Side-chain edits in a minibinder against a Chloroflexota CYTH domain-containing protein

A binder that lies across an exposed beta sheet has to cover nonpolar side chains while accommodating the charged ones right beside them. That was the problem at this site on a CYTH domain-containing protein from Chloroflexota, where tyrosine, isoleucine, valine and methionine sat among arginines, lysines and acidic residues. All structures and binding outcomes described here were computed rather than measured.

Target sequence: MIRIRKTYTGVNPELLYAEIRDFTLKQGAVRGEDKLETYTLPDQSADFITRGTLTFNVKGEPGKESLRVHIVGSARGETKLMLDADEAHFPQEKLNAIQEDLDFIFGSYEAEG

Starting binder: NRALRRAYREVSAKAMALALLDDESFEMFFDHELEVKASGVSLEEALRRTRRFLAVLERRARELARERARQ

Folding the sequences together gives this model.
Amino acid sequence: MIRIRKTYTGVNPELLYAEIRDFTLKQGAVRGEDKLETYTLPDQSADFITRGTLTFNVKGEPGKESLRVHIVGSARGETKLMLDADEAHFPQEKLNAIQEDLDFIFGSYEAEG
Amino acid sequence: NRALRRAYREVSAKAMALALLDDESFEMFFDHELEVKASGVSLEEALRRTRRFLAVLERRARELARERARQ
């Protein structure tokens, strides 16, 4: 398993979710689960936290994940991204290409973390 | 059950807010969700586990706050 973590400031988590899905599909990945949910924080009713999950499966094996994407972010704060890739079934070259696309669009918003 | 789903969403939202404190908290939250999903437990059991997990993150948040105050 290869884990990639990124933290962004000033990035809309819904936008990050949509772009990384598109970047990953561009690499020919097989779509699994799509889930995007928004929650109101209990003591900050004007604030939202967005949770996104994307999975991509091994070709021909429904339910066997080759890549999982997890996003959690606040509209006024940080958005964190995790990519969890099975290097046996998700080629490093494709993972690199996805990271290059992310850096091109969102690299200037990346926080040190 | 609508009440259980609401309670689960509220506890999960609190945990997600704490998960943004640092990379370790974020990873802990992600691993917790994968464990609950993989376990296949009832919504009631998922809620109990997530409440315990929230308590762990709340203690971590207090520890991080103490560390930052000392620096």

The minibinder met the sheet with two helices. Each variant was made from the template, meaning the best design up to that point.

1. Glu33Asp shortened a residue in the binder's second helix that formed a salt bridge with target Arg51. The computed call was far better. Asp33 kept the bridge, while binder Phe29 replaced Phe26 against target His70 and binder Phe30 reached target Arg3. Binder Lys37 lost its bridge to target Glu33 and came near target Arg51. The shorter acid may have let the helix sit more favorably on the sheet, though these mixed changes did not fully explain so large a gain. The edit was carried forward.

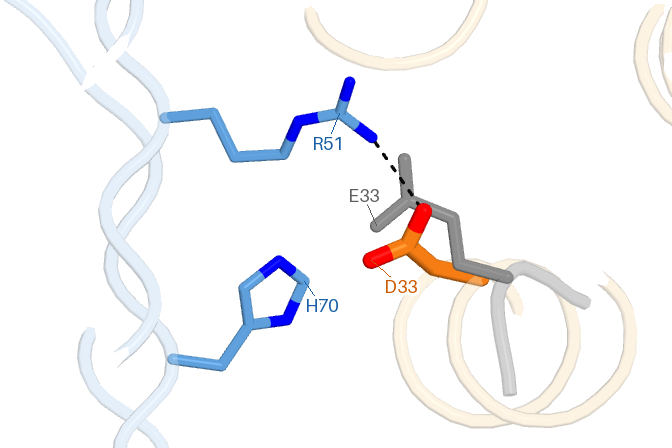
Glu33Asp beside target Arg51 and His70, with the old side chain in gray, the new one in orange and target residues in blue. The close-ups each come from a single predicted structure, whose polar contacts are dashed; the text goes by what most predictions agree on, which may be fewer bonds.

2. Arg9Leu replaced a first-helix arginine that lay against target Tyr39 and hydrogen-bonded to the backbone of target Thr38. Edited this way, the binder was predicted to bind far less strongly. Leu9 still touched Tyr39, but its side chain had no hydrogen-bond donor. Losing that anchor probably outweighed the contacts gained elsewhere, from binder Asp23 to target Thr7 and binder Phe26 to target His70. The template kept Arg9.

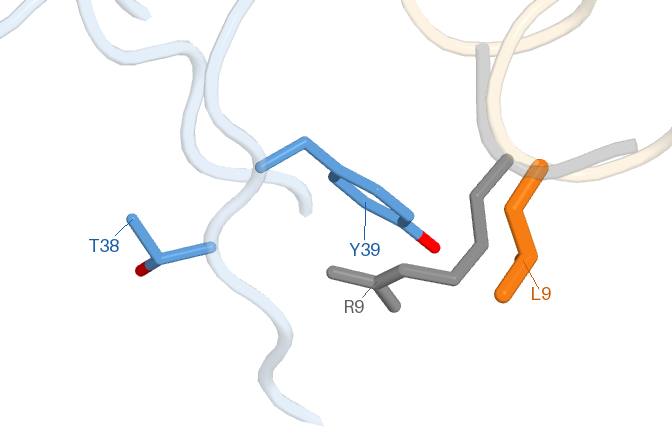
Arg9Leu with target Thr38 and Tyr39.

3. Asp31Ala/Asp33Asn neutralized two second-helix acids, which had paired with target Arg3 and Arg51, respectively. For this pair, predicted binding was far lower. The variant could not be placed reliably on the target, so there were no new contacts to interpret. Lost charge pairing with the arginines was the likely cause, but the share of each edit was unknown. Neither was kept.

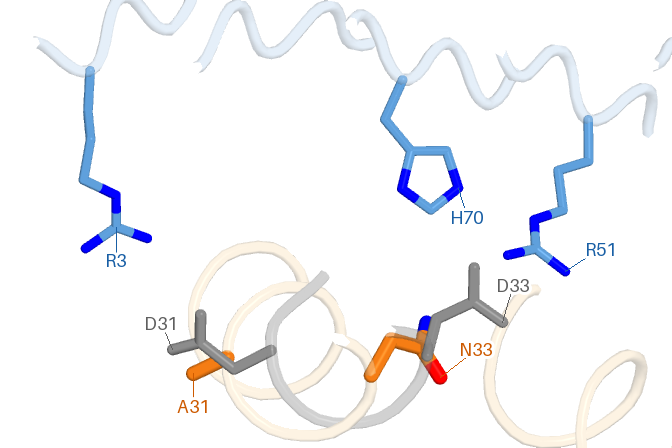
Asp31Ala/Asp33Asn with target Arg3, Arg51 and His70.

4. Leu34His/Val41Pro changed a second-helix leucine resting on target Arg68 and a loop valine with no consistent target contact. The modelled interaction lost strength against the template. His34 stayed against Arg68 and added a hydrogen bond to it, and Pro41 made no lasting contact, so the interface did not explain the loss. Proline might have strained the loop, or histidine might have been costly to desolvate. The template was unchanged.

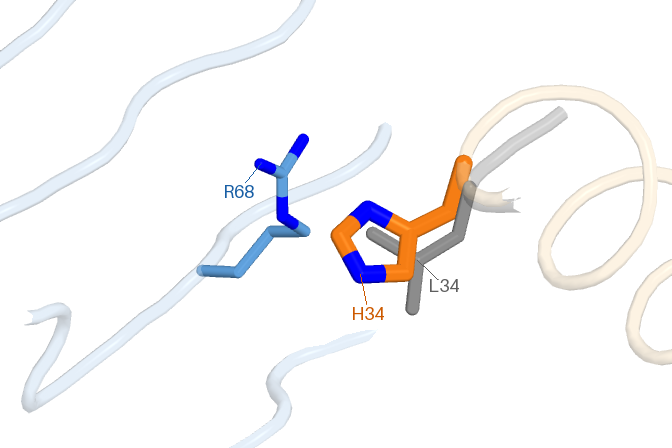
Leu34His with target Arg68.

5. Leu20Tyr put an aromatic ring late in the first helix, where leucine nestled against target Val72, Gly73 and Lys80. The model said this greatly weakened the interface. No dependable bound arrangement emerged. Tyrosine was plausibly too large for a spot so close to the target's backbone, and Leu20 stayed.

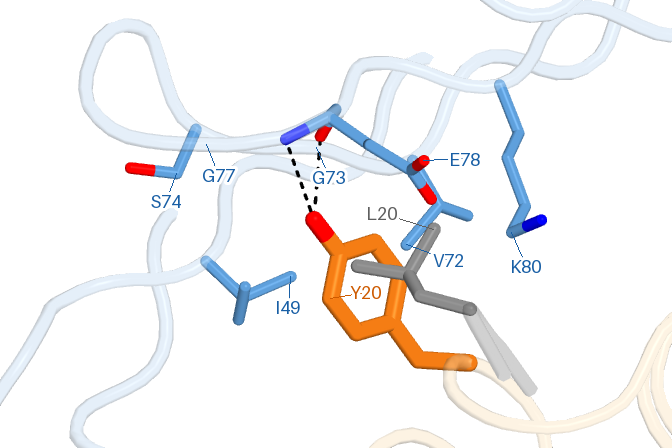
Leu20Tyr among target residues including Ile49, Val72, Gly73 and Lys80.

6. Ala19Tyr enlarged the neighboring first-helix residue, which only grazed target Lys80. The computed call was far worse. Again the binder's position on the target was uncertain. A large ring may have obstructed the approach to the sheet or disturbed the binder's own fold, so sparse contact did not necessarily mean spare room. Ala19 was retained.

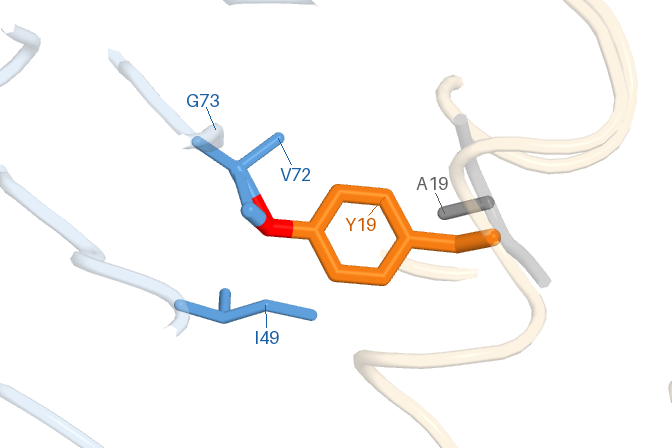
Ala19Tyr with target Ile49, Val72 and Gly73.

7. Lys14Arg/Met16Leu altered two first-helix residues: lysine lay on target Pro42, and methionine stretched among target Tyr39, Ile49, Arg51 and Val72. With these edits, the binder was expected to bind less strongly. Arg14 hardly reached Pro42, Leu16 lost Ile49, and binder Phe29 came away from target Val72. Branched leucine may have lacked the reach and flexibility of methionine, although neither edit was tested alone. Both were dropped.

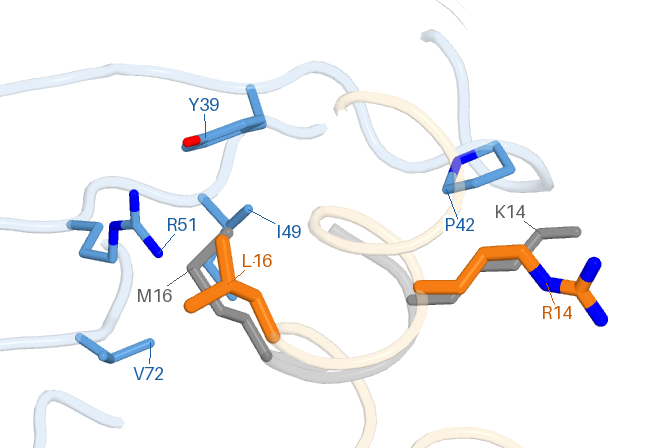
Lys14Arg/Met16Leu with target Tyr39, Pro42, Ile49, Arg51 and Val72.

8. Ser12Ile/Phe30Val changed a first-helix serine without a regular partner and a second-helix phenylalanine that touched target Arg3, Arg68, His70, Met82 and Asp84. For this combination, predicted binding was higher. Ile12 met target Tyr39, while Val30 retained just His70 and Met82. Binder Phe26 and Leu34 settled onto His70 as Phe29 left it, and binder Glu27 leaned on Arg3. Either the added nonpolar contact or relief of crowding around His70 could have helped. Both edits entered the template.

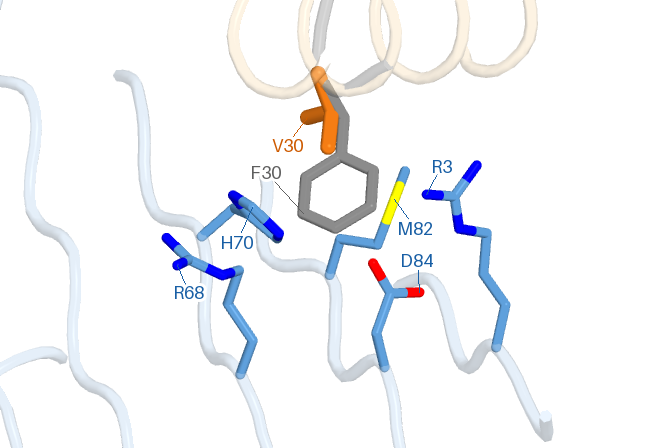
Phe30Val with target Arg3, Arg68, His70, Met82 and Asp84.

9. Glu27Thr replaced a second-helix glutamate that lay along target Arg3, Arg5 and Met82 and formed a salt bridge with Arg5. The modelled interaction gained strength over the template. Thr27 hydrogen-bonded to Arg5, and the backbone of binder Asp23 gained a hydrogen bond to the same arginine. The smaller side chain apparently let Arg5 settle against the binder, which may have been worth more than an exposed ion pair. Thr27 was carried forward.

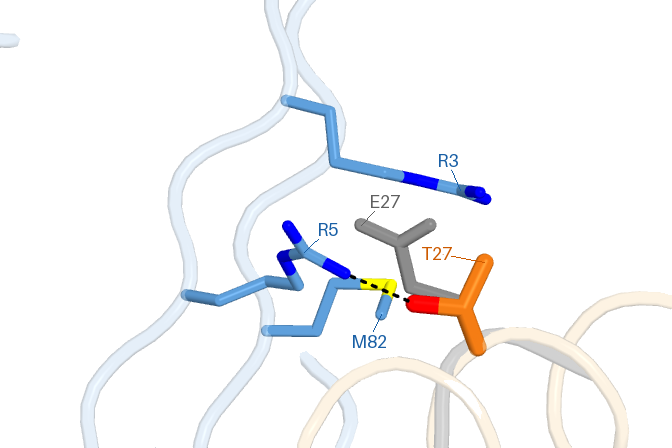
Glu27Thr with target Arg3, Arg5 and Met82.

10. Ala13Leu/Leu20Val enlarged a first-helix alanine facing target Tyr39 and shortened the leucine that now touched target Ile49, Val72, Gly73 and Lys80. The model said the pair weakened the interface. Leu13 lay on target Leu41 and Pro42 instead, and Val20 reached only Val72. Binder Arg9, Ile12 and Lys14 lost their respective contacts with target Thr38, Tyr39 and Pro42. Extra bulk may have displaced the helix while valine underfilled its site, but the effects could not be separated. Neither edit was kept.

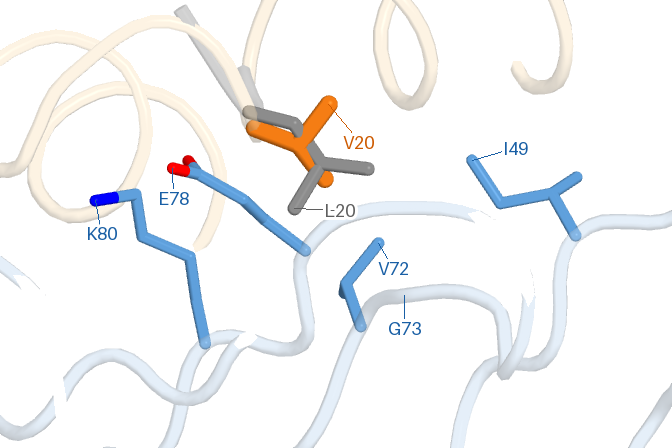
Leu20Val with target Ile49, Val72, Gly73, Glu78 and Lys80.

11. Lys14Glu reversed the charge of the first-helix residue resting on target Pro42. The computed call was no appreciable difference. Glu14 only brushed the proline, suggesting that neither this contact nor the positive charge mattered much. That also pointed toward Met16Leu as the likelier cause of the loss in variant 7. The template kept Lys14.

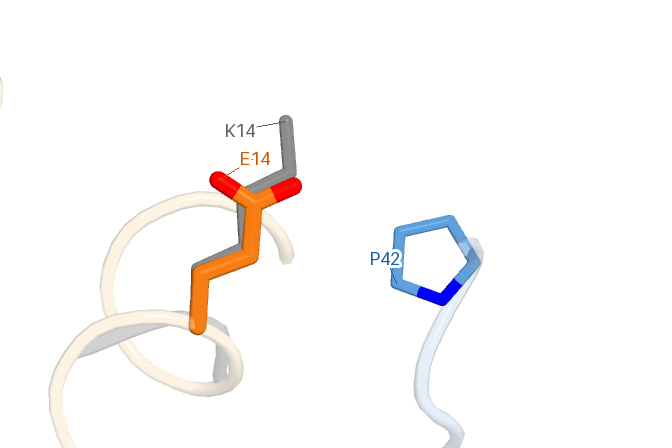
Lys14Glu with target Pro42.

12. Ile12Asn put a polar amide where the first-helix isoleucine had covered part of target Tyr39. So edited, the binder was predicted to bind about as strongly. Asn12 had no persistent partner, while binder Phe29 picked up target Arg51 and Val72. The isoleucine contact seemed dispensable, hinting that Phe30Val mattered more in variant 8, although Phe29 may have compensated here. Ile12 stayed.

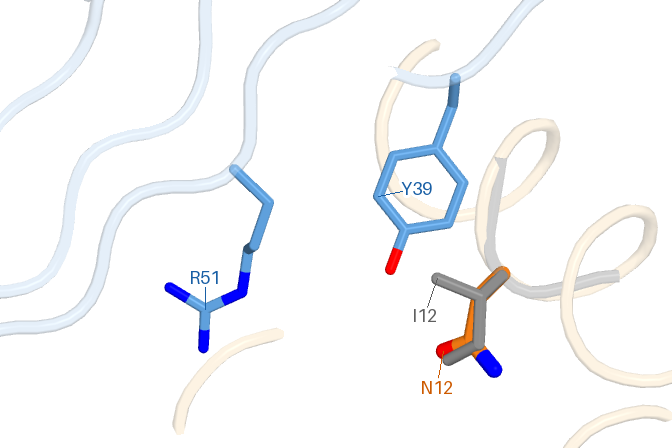
Ile12Asn with target Tyr39 and Arg51.

13. Leu20Tyr was made on the updated template, where leucine contacted target Ile49, Val72, Gly73 and Lys80. For this edit, predicted binding was far lower. This time the ring could be placed, and Tyr20 hydrogen-bonded to the backbone of target Gly73, Ser74 and Glu78. However, it lost Ile49, binder Asp23 lost its bond to target Thr7, and binder Phe26 left target His70. Accommodating the ring probably disturbed the surrounding fit by more than the new bonds repaid. Leu20 was retained.

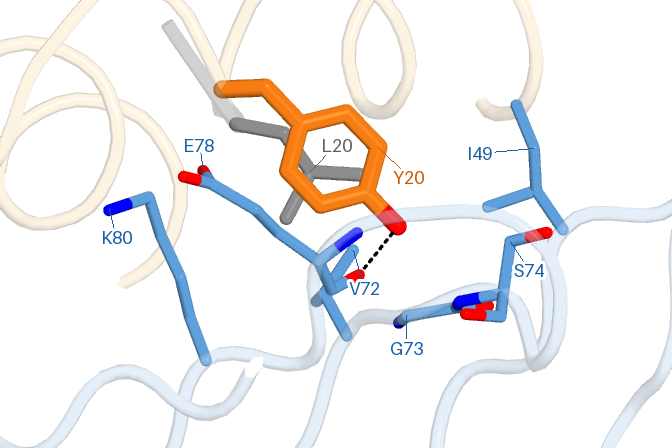
Leu20Tyr with target Ile49, Val72, Gly73, Ser74, Glu78 and Lys80.

14. Phe26Ser removed a second-helix ring that spanned target His70, Val72, Lys80, Leu81 and Met82. The modelled interaction lost a great deal of strength against the template. Ser26 touched only Met82. The backbone bond from binder Asp23 to target Arg5 also disappeared, as did the contact of binder Leu34 with His70. A small polar residue presumably left the central nonpolar patch poorly covered. Phe26 stayed.

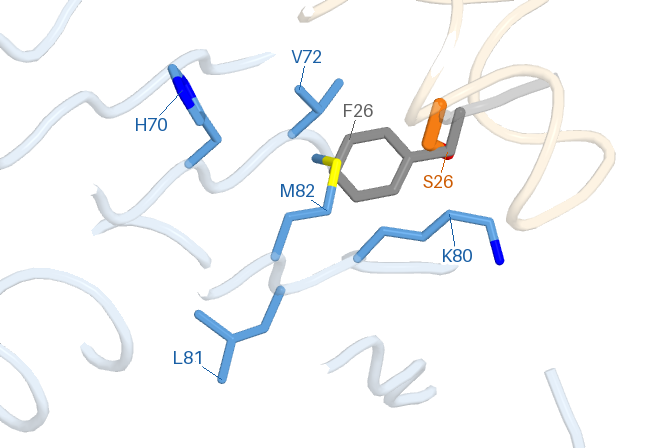
Phe26Ser with target His70, Val72, Lys80, Leu81 and Met82.

15. Leu20Pro introduced a cyclic residue in place of the first-helix leucine lying on target Ile49, Val72, Gly73 and Lys80. The model said this sharply weakened the interface. Pro20 kept only Val72, and hydrogen bonds were lost from binder Arg9 to target Thr38 and from binder Asp23 to target Arg5 and Thr7. Proline, being short and lacking a backbone amide hydrogen, likely both underfilled the site and distorted the helix. The edit was dropped.

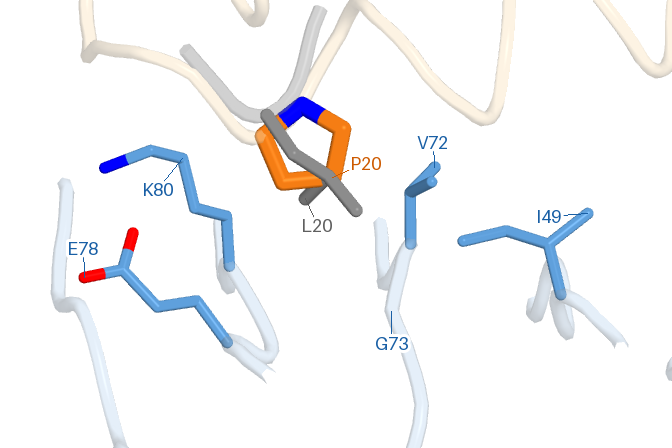
Leu20Pro with target Ile49, Val72, Gly73, Glu78 and Lys80.

16. Ala17Lys placed a long, charged side chain where a first-helix alanine touched target Leu41. The computed call was essentially no difference. Lys17 maintained that contact, and binder Lys37 formed a salt bridge with target Glu33. The hydrocarbon part of lysine probably stood in for alanine while its charge remained in water. The template kept Ala17.

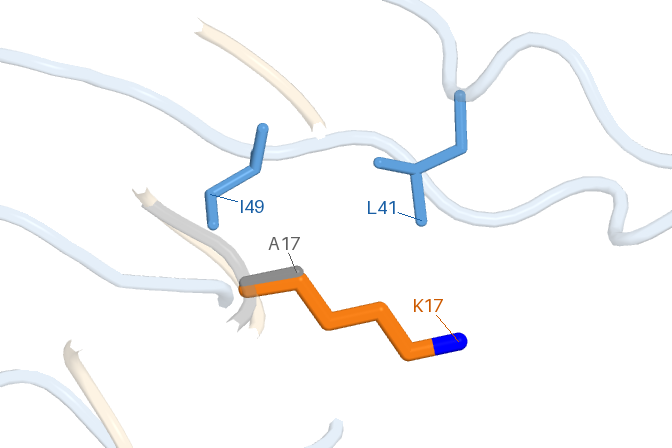
Ala17Lys with target Leu41 and Ile49.

17. Leu34Asp swapped an acid for the second-helix leucine that rested on target Arg68 and His70. With this edit, the binder was expected to bind roughly as strongly. Asp34 made a salt bridge with Arg68 and a hydrogen bond with His70, but it also sat near target Asp84. Repulsion and lost nonpolar packing may have cancelled the polar gains. Leu34 stayed.

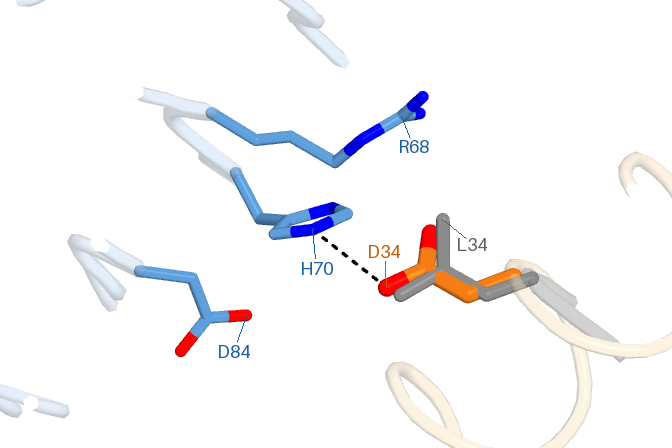
Leu34Asp with target Arg68, His70 and Asp84.

The best design overall was variant 9, which carried Ser12Ile/Glu27Thr/Phe30Val/Glu33Asp and was predicted to bind far better than the start, with a confidently modelled interface.

Final binder: NRALRRAYREVIAKAMALALLDDESFTMFVDHDLEVKASGVSLEEALRRTRRFLAVLERRARELARERARQ

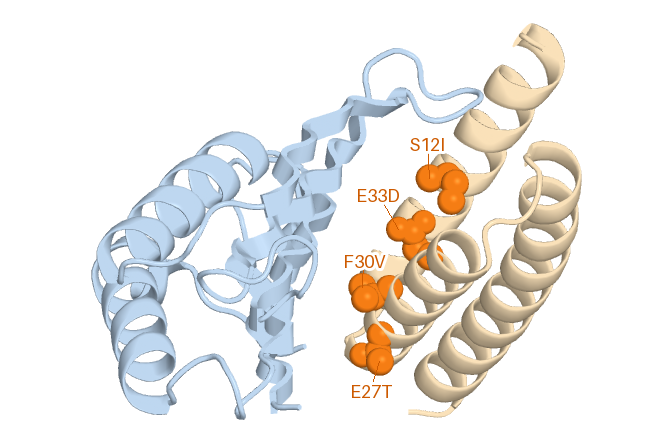
The whole final complex, with the target in pale blue, the binder in pale orange and side chains that differ from the start as orange spheres.

For this target, the predictions favor a closely fitted nonpolar center. On the binder, that means Leu20 against target Ile49, Val72 and Gly73, and Phe26 across target His70, Val72 and Met82. Edits made in pairs suggest, less firmly, a flexible methionine at binder position 16, a small alanine at 13 and a compact valine at 30.

Around that center, the predictions favor polar groups of suitable length: binder Arg9 reaching the backbone of target Thr38, binder Thr27 meeting target Arg5, and binder Asp33 pairing with target Arg51. Binder Asp31 and Asp23 also paired with target Arg3 and Lys80, respectively, though Asp31 was never edited alone and Asp23 was never edited. Binder positions 12, 14, 17 and 34 each accepted a very different side chain with little predicted effect.

The predictions argue against tyrosine at binder position 19 or 20, proline at 20, a small polar residue at 26, removing the hydrogen-bond donor at 9, and neutralizing 31 and 33 together. They favor preserving the fit of both helices on the sheet over adding hydrogen bonds at its expense.